# Designing a minibinder for a DUF4176 protein

The target is a DUF4176 domain-containing protein from Pseudobutyrivibrio.

Target sequence: MENKKWLPLGSVVILDGGIQKLMIVSRGMVIPIRGKEYMFEYGGCVYPQGLVSDRVFYFNEEDIQEVVFKGFADVDDERMEKNLNKWIAEKNIERGKVKLLKGKEQ

Starting binder sequence: SEELARRDAEEREAMARQLEQAVDLAVRAYRRWREKHGPDPGIRERVVEEFREYANFQIELAPRPEARERMRREAEELIEELRRRLAQ

The predicted pose of the binder on its target:
Amino acid sequence: MENKKWLPLGSVVILDGGIQKLMIVSRGMVIPIRGKEYMFEYGGCVYPQGLVSDRVFYFNEEDIQEVVFKGFADVDDERMEKNLNKWIAEKNIERGKVKLLKGKEQ
Amino acid sequence: SEELARRDAEEREAMARQLEQAVDLAVRAYRRWREKHGPDPGIRERVVEEFREYANFQIELAPRPEARERMRREAEELIEELRRRLAQ
């Protein structure tokens, strides 16, 4: 986890068990599910519609079936990657799973 | 008028093919999930909902109200077909 390689913001993916393209708009999120907090690596919105509501799909690297497009990344993203990896190591929050989101508003 | 009717028919056929292709993608996506993780009614319903959202998006792109209404009816029929195929 300390050296996890993150997909950049703006990456477009298709999830396992899904058909929609999702554009990554957030990384490293804590989501409360039935009174317990879980960490999800990515949040995405439907492409090309974008964030037209508060619909964010939460998922992790293992949920990704295909990376359609890898987003822009420069030194700022490298700094954010280091911060994300440090945050994960320090927080020790349980990793969420997509099945836990059943019934949760997205 | 004859040219406009022909173009309308071509657009209708293209939209129908898009929705039918999406049904096929949805069936394959669920079958791949099932092969990897086992049967899951929740994932089946997610696949159906994703198809509905895709269809609704395509419907909003249709240029005329009568085309949108026709596509809504077709989408509902395809959702029923999708549910049947997911049960197999």
């Amino acid at each position: 986890m300390e050296n996890k390689k993150w997909l950049p913001l703006g990456s477009v993916v298709i999830l396992d068990g899904g058909i929609q393209k999702l554009m990554i708009v957030s990384r490293g999120m804590v989501i409360p599910i039935r009174g317990k907090e879980y960490m999800f690596e990515y949040g995405g919105c439907v492409y090309p519609q974008g964030l037209v509501s508060d619909r964010v799909f939460y998922f992790n690297e293992e949920d990704i079936q295909e990376v359609v497009f890898k987003g822009f990344a420069d030194v700022d993203d490298e700094r954010m990657e280091k911060n994300l990896n440090k945050w994960i190591a320090e927080k020790n929050i349980e990793r969420g799973k997509v099945k836990l989101l059943k019934g949760k508003e997205q | 008028s004859e040219e406009l009717a022909r173009r309308d028919a071509e657009e209708r056929e293209a939209m129908a093919r898009q929705l039918e292709q999406a049904v096929d993608l949805a069936v394959r996506a669920y079958r791949r999930w099932r092969e990897k993780h086992g049967p899951d009614p929740g994932i089946r319903e997610r696949v159906v909902e994703e198809f509905r959202e895709y269809a609704n998006f395509q419907i909003e792109l249709a240029p005329r109200p009568e085309a949108r209404e026709r596509m809504r009816r077709e989408a509902e029929e395809l959702i029923e077909e999708l549910r049947r195929r997911l049960a197999q």

Nothing here is measured in a lab: the structures are computed, and each effect is judged from a prediction of the interface.

1. What do R28A in the binder's first helix and V47I in its second do? Predicted binding is improved, and this design replaces the start as the reference. V47 only grazes target G17, whereas the larger isoleucine rests against it. Glycine has no side chain, so its exposed backbone may welcome the extra cover. Position 28 makes no steady contact before or after, and binder R32 loses its hydrogen bond to target Q65. V47I is the likelier contributor, though it is not tested alone.

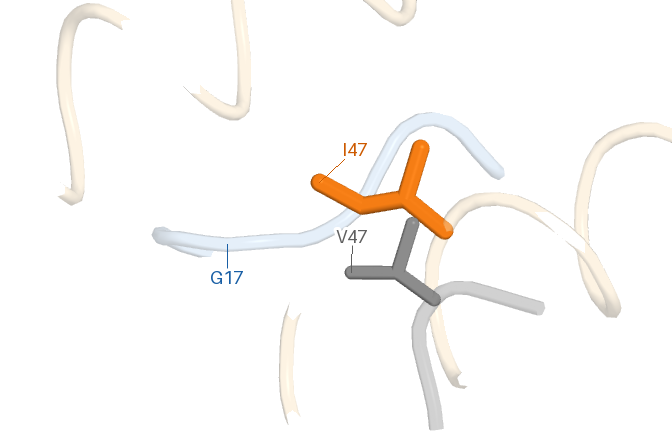
V47I beside target G17, with the old side chain gray, the new one orange and target residues blue. In every panel, a dashed line is a polar contact in that particular model; the description keeps to bonds found in a majority of the models.

2. How does the binder fare with R12L and L25Q in helix 1 and Y54M in helix 2? The swaps improve predicted binding, and all three are carried forward. Y54 has no steady hold on the target, but flexible methionine settles against target I19 and Q20, a plausible source of the gain. Position 25 brushes target I19 as either residue, and position 12 stays out of contact.

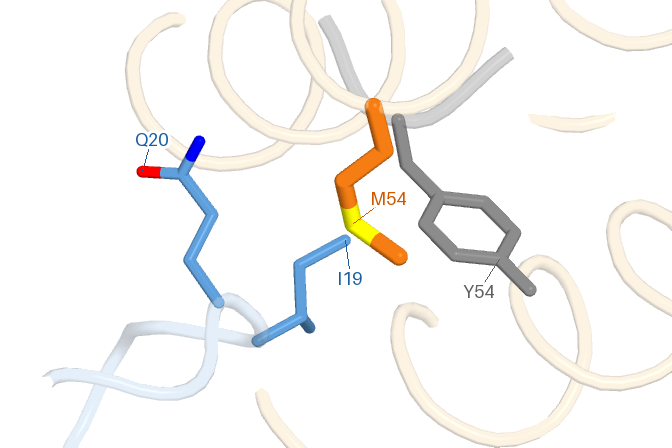
Y54M with target I19 and Q20.

3. What follows from A14Q in helix 1 and R46N in helix 2? Binding is predicted to improve, making this the reference. R46 hydrogen-bonds to the backbone of target D16 and G17 and lies against G17. The shorter asparagine keeps only the bond to G17, while binder I43 now rests on that glycine. A compact polar side chain may leave room for its nonpolar neighbor, although Q14, which does not contact the target, could also contribute.

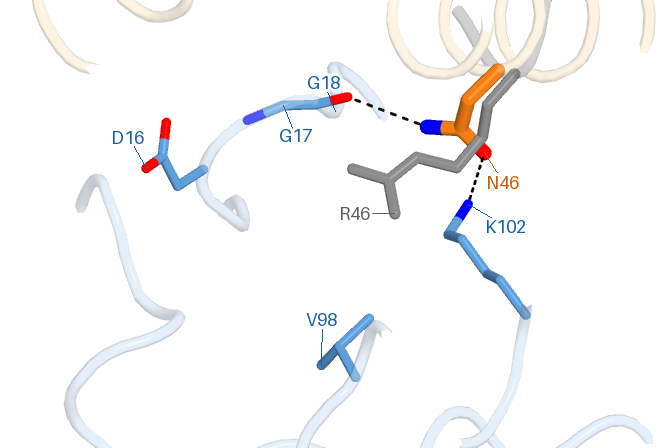
R46N with target D16, G17, G18, V98 and K102.

4. What happens with E53H and M54T, side by side in helix 2? Predicted binding is greatly reduced, so the reference stays. E53 hydrogen-bonds to target Q20 and forms a salt bridge with target R55. Histidine lacks the negative charge and merely skims Q20. The short T54 gives up methionine's contacts with target I19 and Q20, and binder F51 loses its packing against I19. Polar and nonpolar contacts go together, so either swap could be responsible.

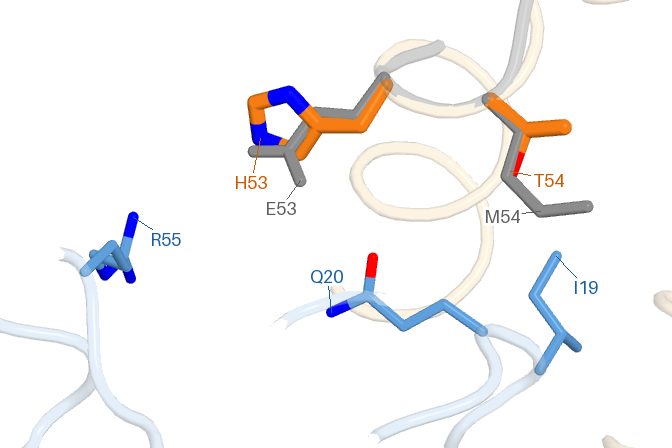
E53H and M54T with target I19, Q20 and R55.

5. And W33K with H37Q, a turn apart in helix 1? This pair sharply reduces predicted binding and is dropped. The broad ring of W33 covers target D16 and G17. Lysine offers a salt bridge to D16 instead, but binder K36 loses its own, and Q37 does not keep histidine's hydrogen bond to D16. Binder I47 gains contact with target I19. A relocated salt bridge seems poor payment for the lost ring and hydrogen bond.

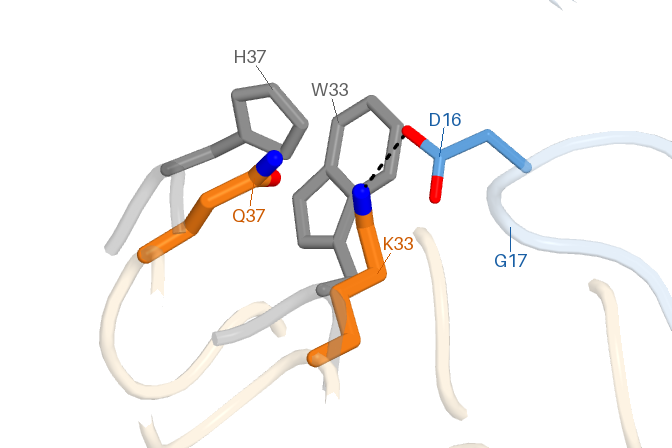
W33K and H37Q with target D16 and G17.

6. What is the effect of I43A and F57W, both in helix 2? Predicted binding is reduced, and neither swap is kept. Alanine loses the contact that I43 makes with target G17. F57 lies against target P48 and Q49, whereas tryptophan retains only Q49. Proline is a good partner for an aromatic face, and the bigger ring may fit this spot less well, but the two losses cannot be separated.

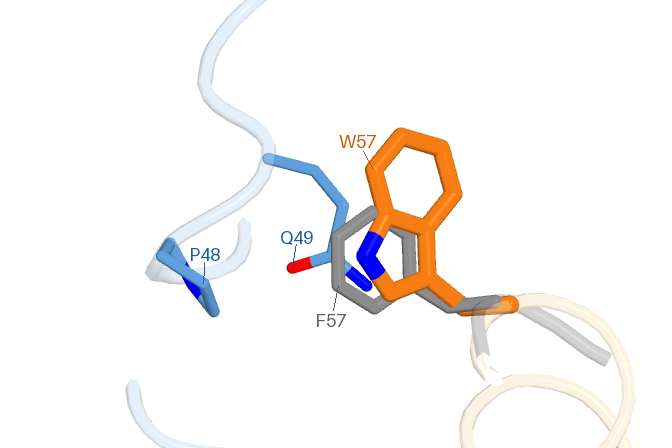
F57W with target P48 and Q49.

7. Where do E53Y and F57Q leave the design? They reduce predicted binding, and the reference stands. Tyrosine trades E53's hydrogen bond to target Q20 and salt bridge to target R55 for glancing contacts with target Q20, V46 and Q49. Glutamine leaves target P48 and only brushes Q49, and binder F51 eases off target I19. This stretch of helix 2 appears better served by an acid at 53 and a ring at 57.

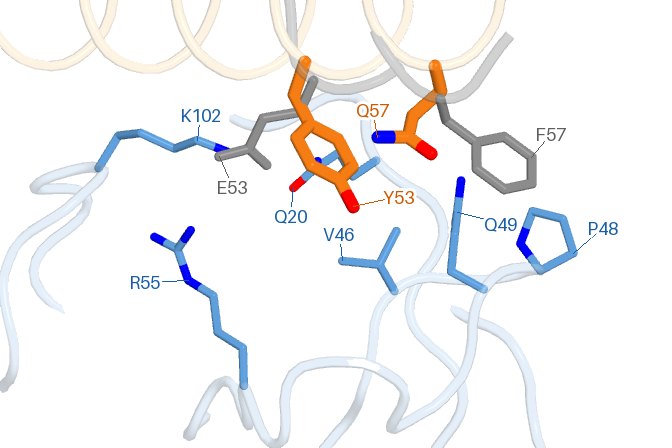
E53Y and F57Q with target Q20, V46, P48, Q49, R55 and K102.

8. What comes of W33I in helix 1 with M54N in helix 2? A large reduction in predicted binding rules them out. Isoleucine still meets target G17 but not D16, and the polar N54 holds neither target I19 nor Q20. The binder shifts, bringing its H37 against target D16 and its I47 against target I19. Meanwhile binder A26 and F51 lose their packing against I19, and binder E53 its bond to Q20. Shrinking side chains on both helices may unsettle the whole fit.

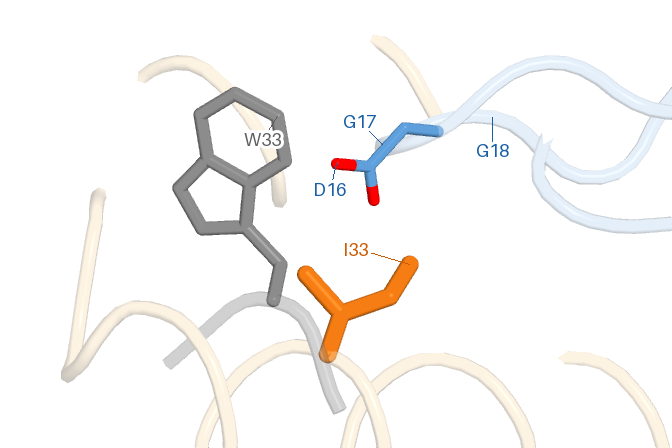
W33I with target D16, G17 and G18.

9. How do I43V and E50K in helix 2 turn out? Predicted binding is steeply reduced, with no reliable placement of the binder, and the swaps are discarded. In the reference, E50 lies along target G18, I19 and Q20 and hydrogen-bonds to the backbone of the last two. Its carboxylate can accept bonds from backbone NH groups, which lysine cannot do. That probably matters more than trimming I43 beside target G17, though the variant offers no trustworthy contacts to confirm it.

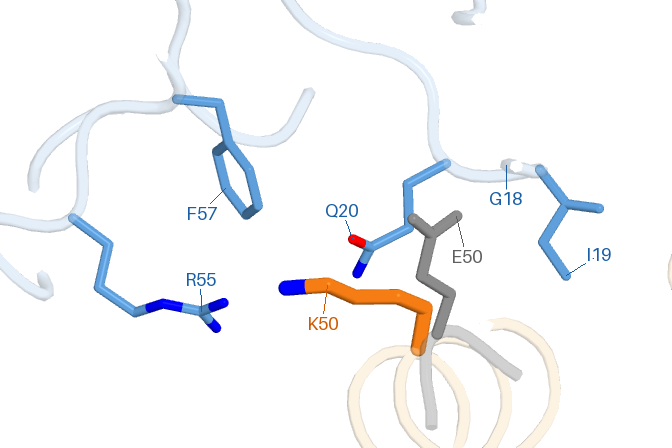
E50K laid onto the earlier design's pose, with the target's G18, I19, Q20, R55 and F57.

10. What about the neighboring helix 1 swaps A22I and V23Y? Predicted binding is improved, and the design becomes the reference. Neither original residue steadily contacts the target. I22 now just reaches target I19, Y23 makes no steady contact, and binder F51 slips to a light touch on I19. These small changes do not explain the gain well.

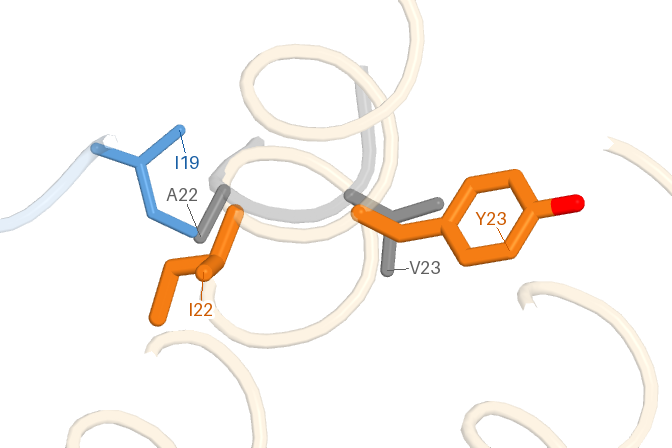
A22I and V23Y with target I19.

11. What do Q25E, A26R and K36M do to helix 1? Together they greatly reduce predicted binding, leaving the binder's position uncertain, and none is retained. In the reference, the small A26 sits against target I19, Q25 skims the same residue, and K36 forms a salt bridge with target D16. A long, charged arginine may crowd the nonpolar I19, glutamate adds another charge nearby, and methionine cannot form the salt bridge. Any of these could contribute.

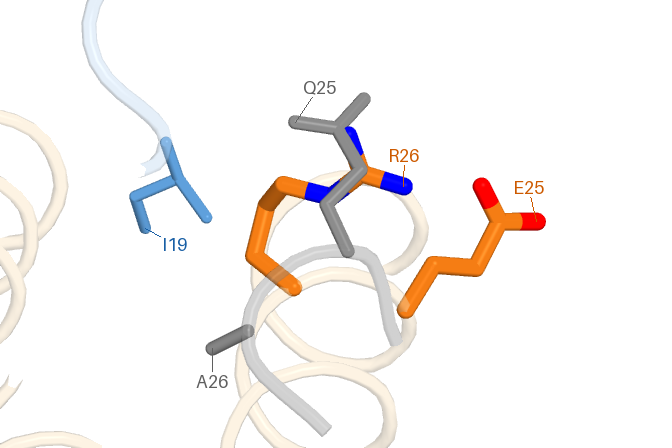
A26R and Q25E laid onto the earlier design's pose, with target I19.

12. What results from E35R in helix 1 and A62L in a binder loop? Predicted binding is essentially unchanged, so the reference is kept. Neither position has steady contact with the target before or after. That probably explains why a charge reversal and a larger nonpolar side chain are tolerated.

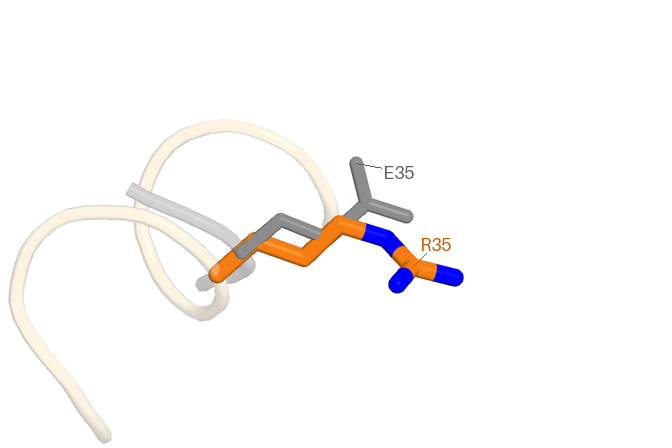
E35R, with no target residue close enough to be drawn.

13. How does helix 2 take F51K and M54E? Predicted binding is heavily reduced, and both are set aside. Lysine replaces F51's light touch on target I19 with a hydrogen bond to target Q20. Glutamate loses methionine's packing against I19 and Q20, only grazing target Q20 and Q49. The binder moves: its I43 meets target D16, its I47 meets target G18, and its E49 forms a salt bridge with target R55. However, binder K36 and H37 release target D16, and binder N46 releases target G17. Charges around the nonpolar I19 may drive this rearrangement.

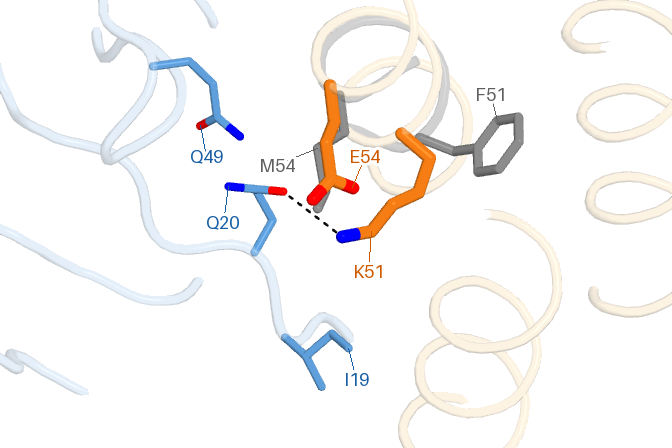
M54E and F51K with target I19, Q20 and Q49, the old binder laid onto the new pose.

14. What if Q25E and W33K in helix 1 accompany G42D in helix 2? The prediction is for greatly reduced binding, and the reference remains. Position 25 still skims target I19, and position 42 still skims target K102. As in design 5, K33 exchanges tryptophan's cover of target D16 and G17 for a salt bridge to D16. Binder H37 loses its bond to D16, this time without being swapped. The repeat suggests that the ring matters and may help position the histidine.

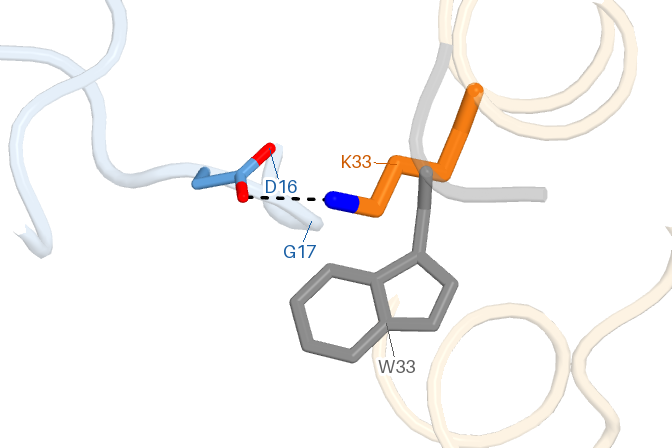
W33K with target D16 and G17.

15. What is the result of A26S in helix 1 and F51V in helix 2? Predicted binding is sharply reduced, no dependable complex emerges, and the pair is rejected. Both original residues adjoin target I19, A26 closely and F51 lightly. Serine brings a hydroxyl to this nonpolar spot, while valine removes a ring that may also support the binder's own core. Even modest swaps around I19 can apparently be costly in combination.

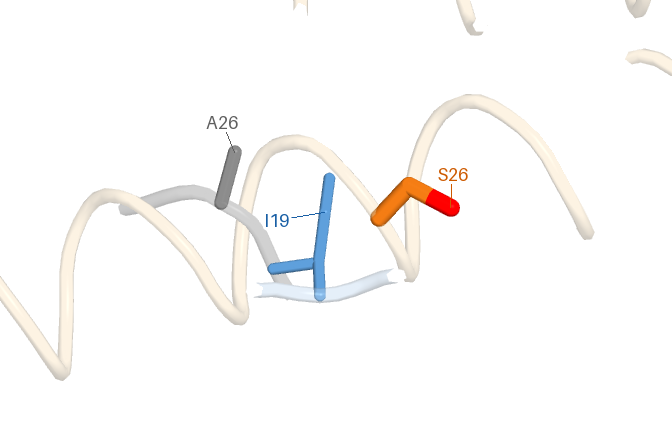
A26S laid onto the earlier design's pose, with target I19.

16. How do tyrosines fare in both helices, through W33Y and M54Y? Predicted binding stays about level, and the reference is not replaced. Y33 covers target D16 and G17 as tryptophan does, suggesting that another aromatic ring can serve there. Y54, the starting residue, again makes no steady contact. Methionine's contacts with target I19 and Q20 are therefore dispensable in this setting, which cautions against crediting Y54M alone for design 2.

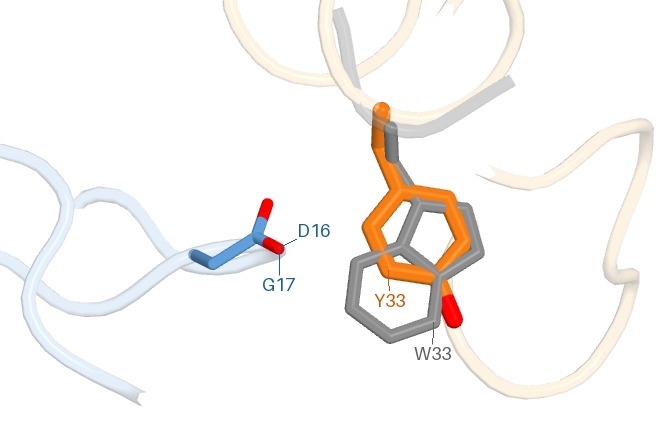
W33Y with target D16 and G17.

17. What happens when A26Y in helix 1 joins M54V in helix 2? They bring a large reduction in predicted binding, with no convincing docked arrangement, and are not adopted. A26 and M54 both rest against target I19 in the reference, and M54 also meets target Q20. Tyrosine may be too bulky for alanine's space, while valine is shorter than methionine and less favorable in a helix.

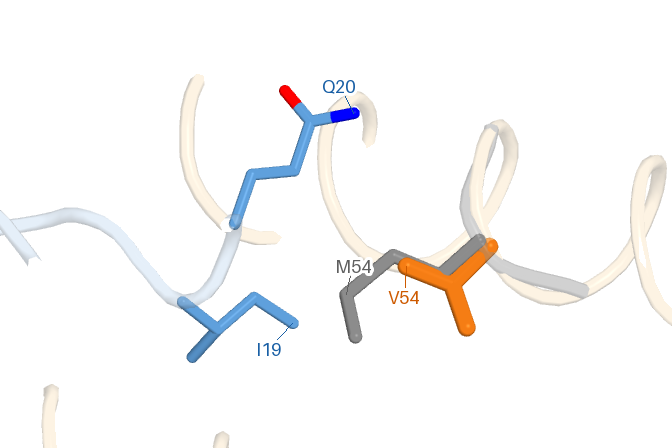
M54V laid onto the earlier design's pose, with target I19 and Q20.

18. What follows from H37R in helix 1 plus I47Y and E50R in helix 2? Predicted binding is drastically reduced and the binder cannot be placed with confidence, so the reference holds. The swaps replace H37's hydrogen bond to target D16, I47's fit against target G17, and E50's grip on the target's G18 to Q20 stretch. Like lysine in design 9, arginine at 50 cannot accept the backbone hydrogen bonds, a likely problem that the other swaps may compound.

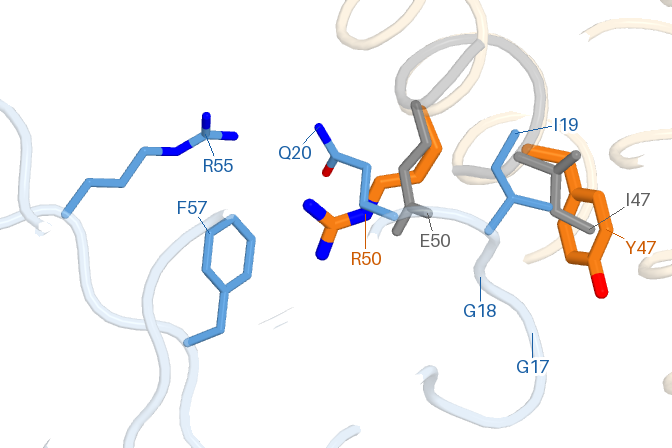
E50R and I47Y laid onto the earlier design's pose, with the target's G17, G18, I19, Q20, R55 and F57.

19. How does the design respond to K36Y in helix 1 with G42R and M54T in helix 2? Predicted binding is reduced, and the swaps are left behind. Tyrosine forfeits K36's salt bridge to target D16, and R42 lacks glycine's faint contact with target K102. Threonine loses target I19 and only grazes Q20. Binder R32 comes to rest against target Q65, which apparently does not make up for these losses.

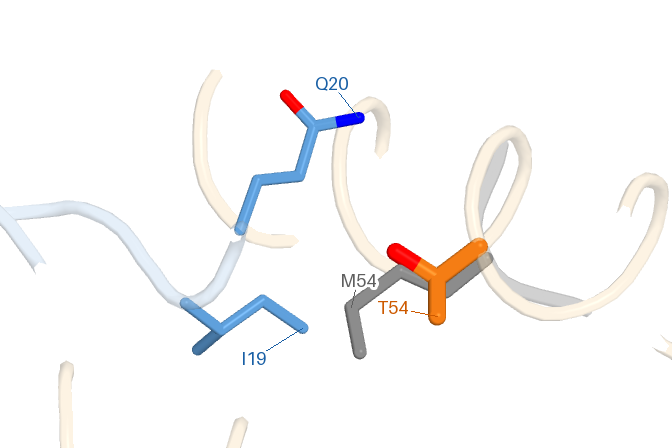
M54T with target I19 and Q20.

Design 10 is the best overall, with a confidently modelled interface and predicted binding greatly improved over the start. It carries R12L, A14Q, A22I, V23Y, L25Q, R28A, R46N, V47I and Y54M.

Final binder sequence: SEELARRDAEELEQMARQLEQIYDQAVAAYRRWREKHGPDPGIRENIVEEFREMANFQIELAPRPEARERMRREAEELIEELRRRLAQ

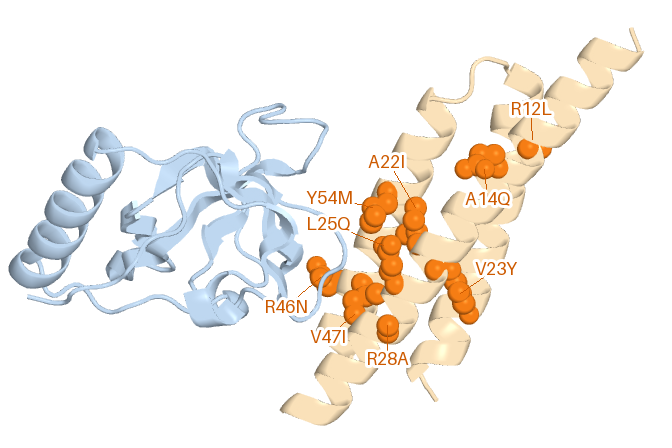
The whole final complex, with the target pale blue, the binder pale orange and the side chains that differ from the start as orange spheres.

What does this target want from a binder? The predictions favor two helices that enclose the target's loop from D16 to Q20, though every preference is inferred from swaps made in combination. At the D16 end, they favor an aromatic ring at binder position 33, either tryptophan or tyrosine, with K36 and H37 bonding to the aspartate. Target G17 is well served by nonpolar cover from binder I43 and I47 and a backbone hydrogen bond from binder N46.

Further along, the predictions favor glutamate at binder position 50 to bond with the backbone of target I19 and Q20, and another at 53 for target Q20 and R55. Around target I19, they favor a small nonpolar alanine at 26, phenylalanine at 51 and methionine at 54, where tyrosine can be tolerated. Binder F57 completes the interface against target P48 and Q49.

The changes to avoid are those that accompany reduced predicted binding: a positive charge at 50, loss of the acid at 53 or the lysine at 36, a nonaromatic residue at 33, bulk or polarity at 26, and short or charged side chains at 51 and 54. In these models, a new salt bridge does not compensate when the close fit around the target's loop is lost.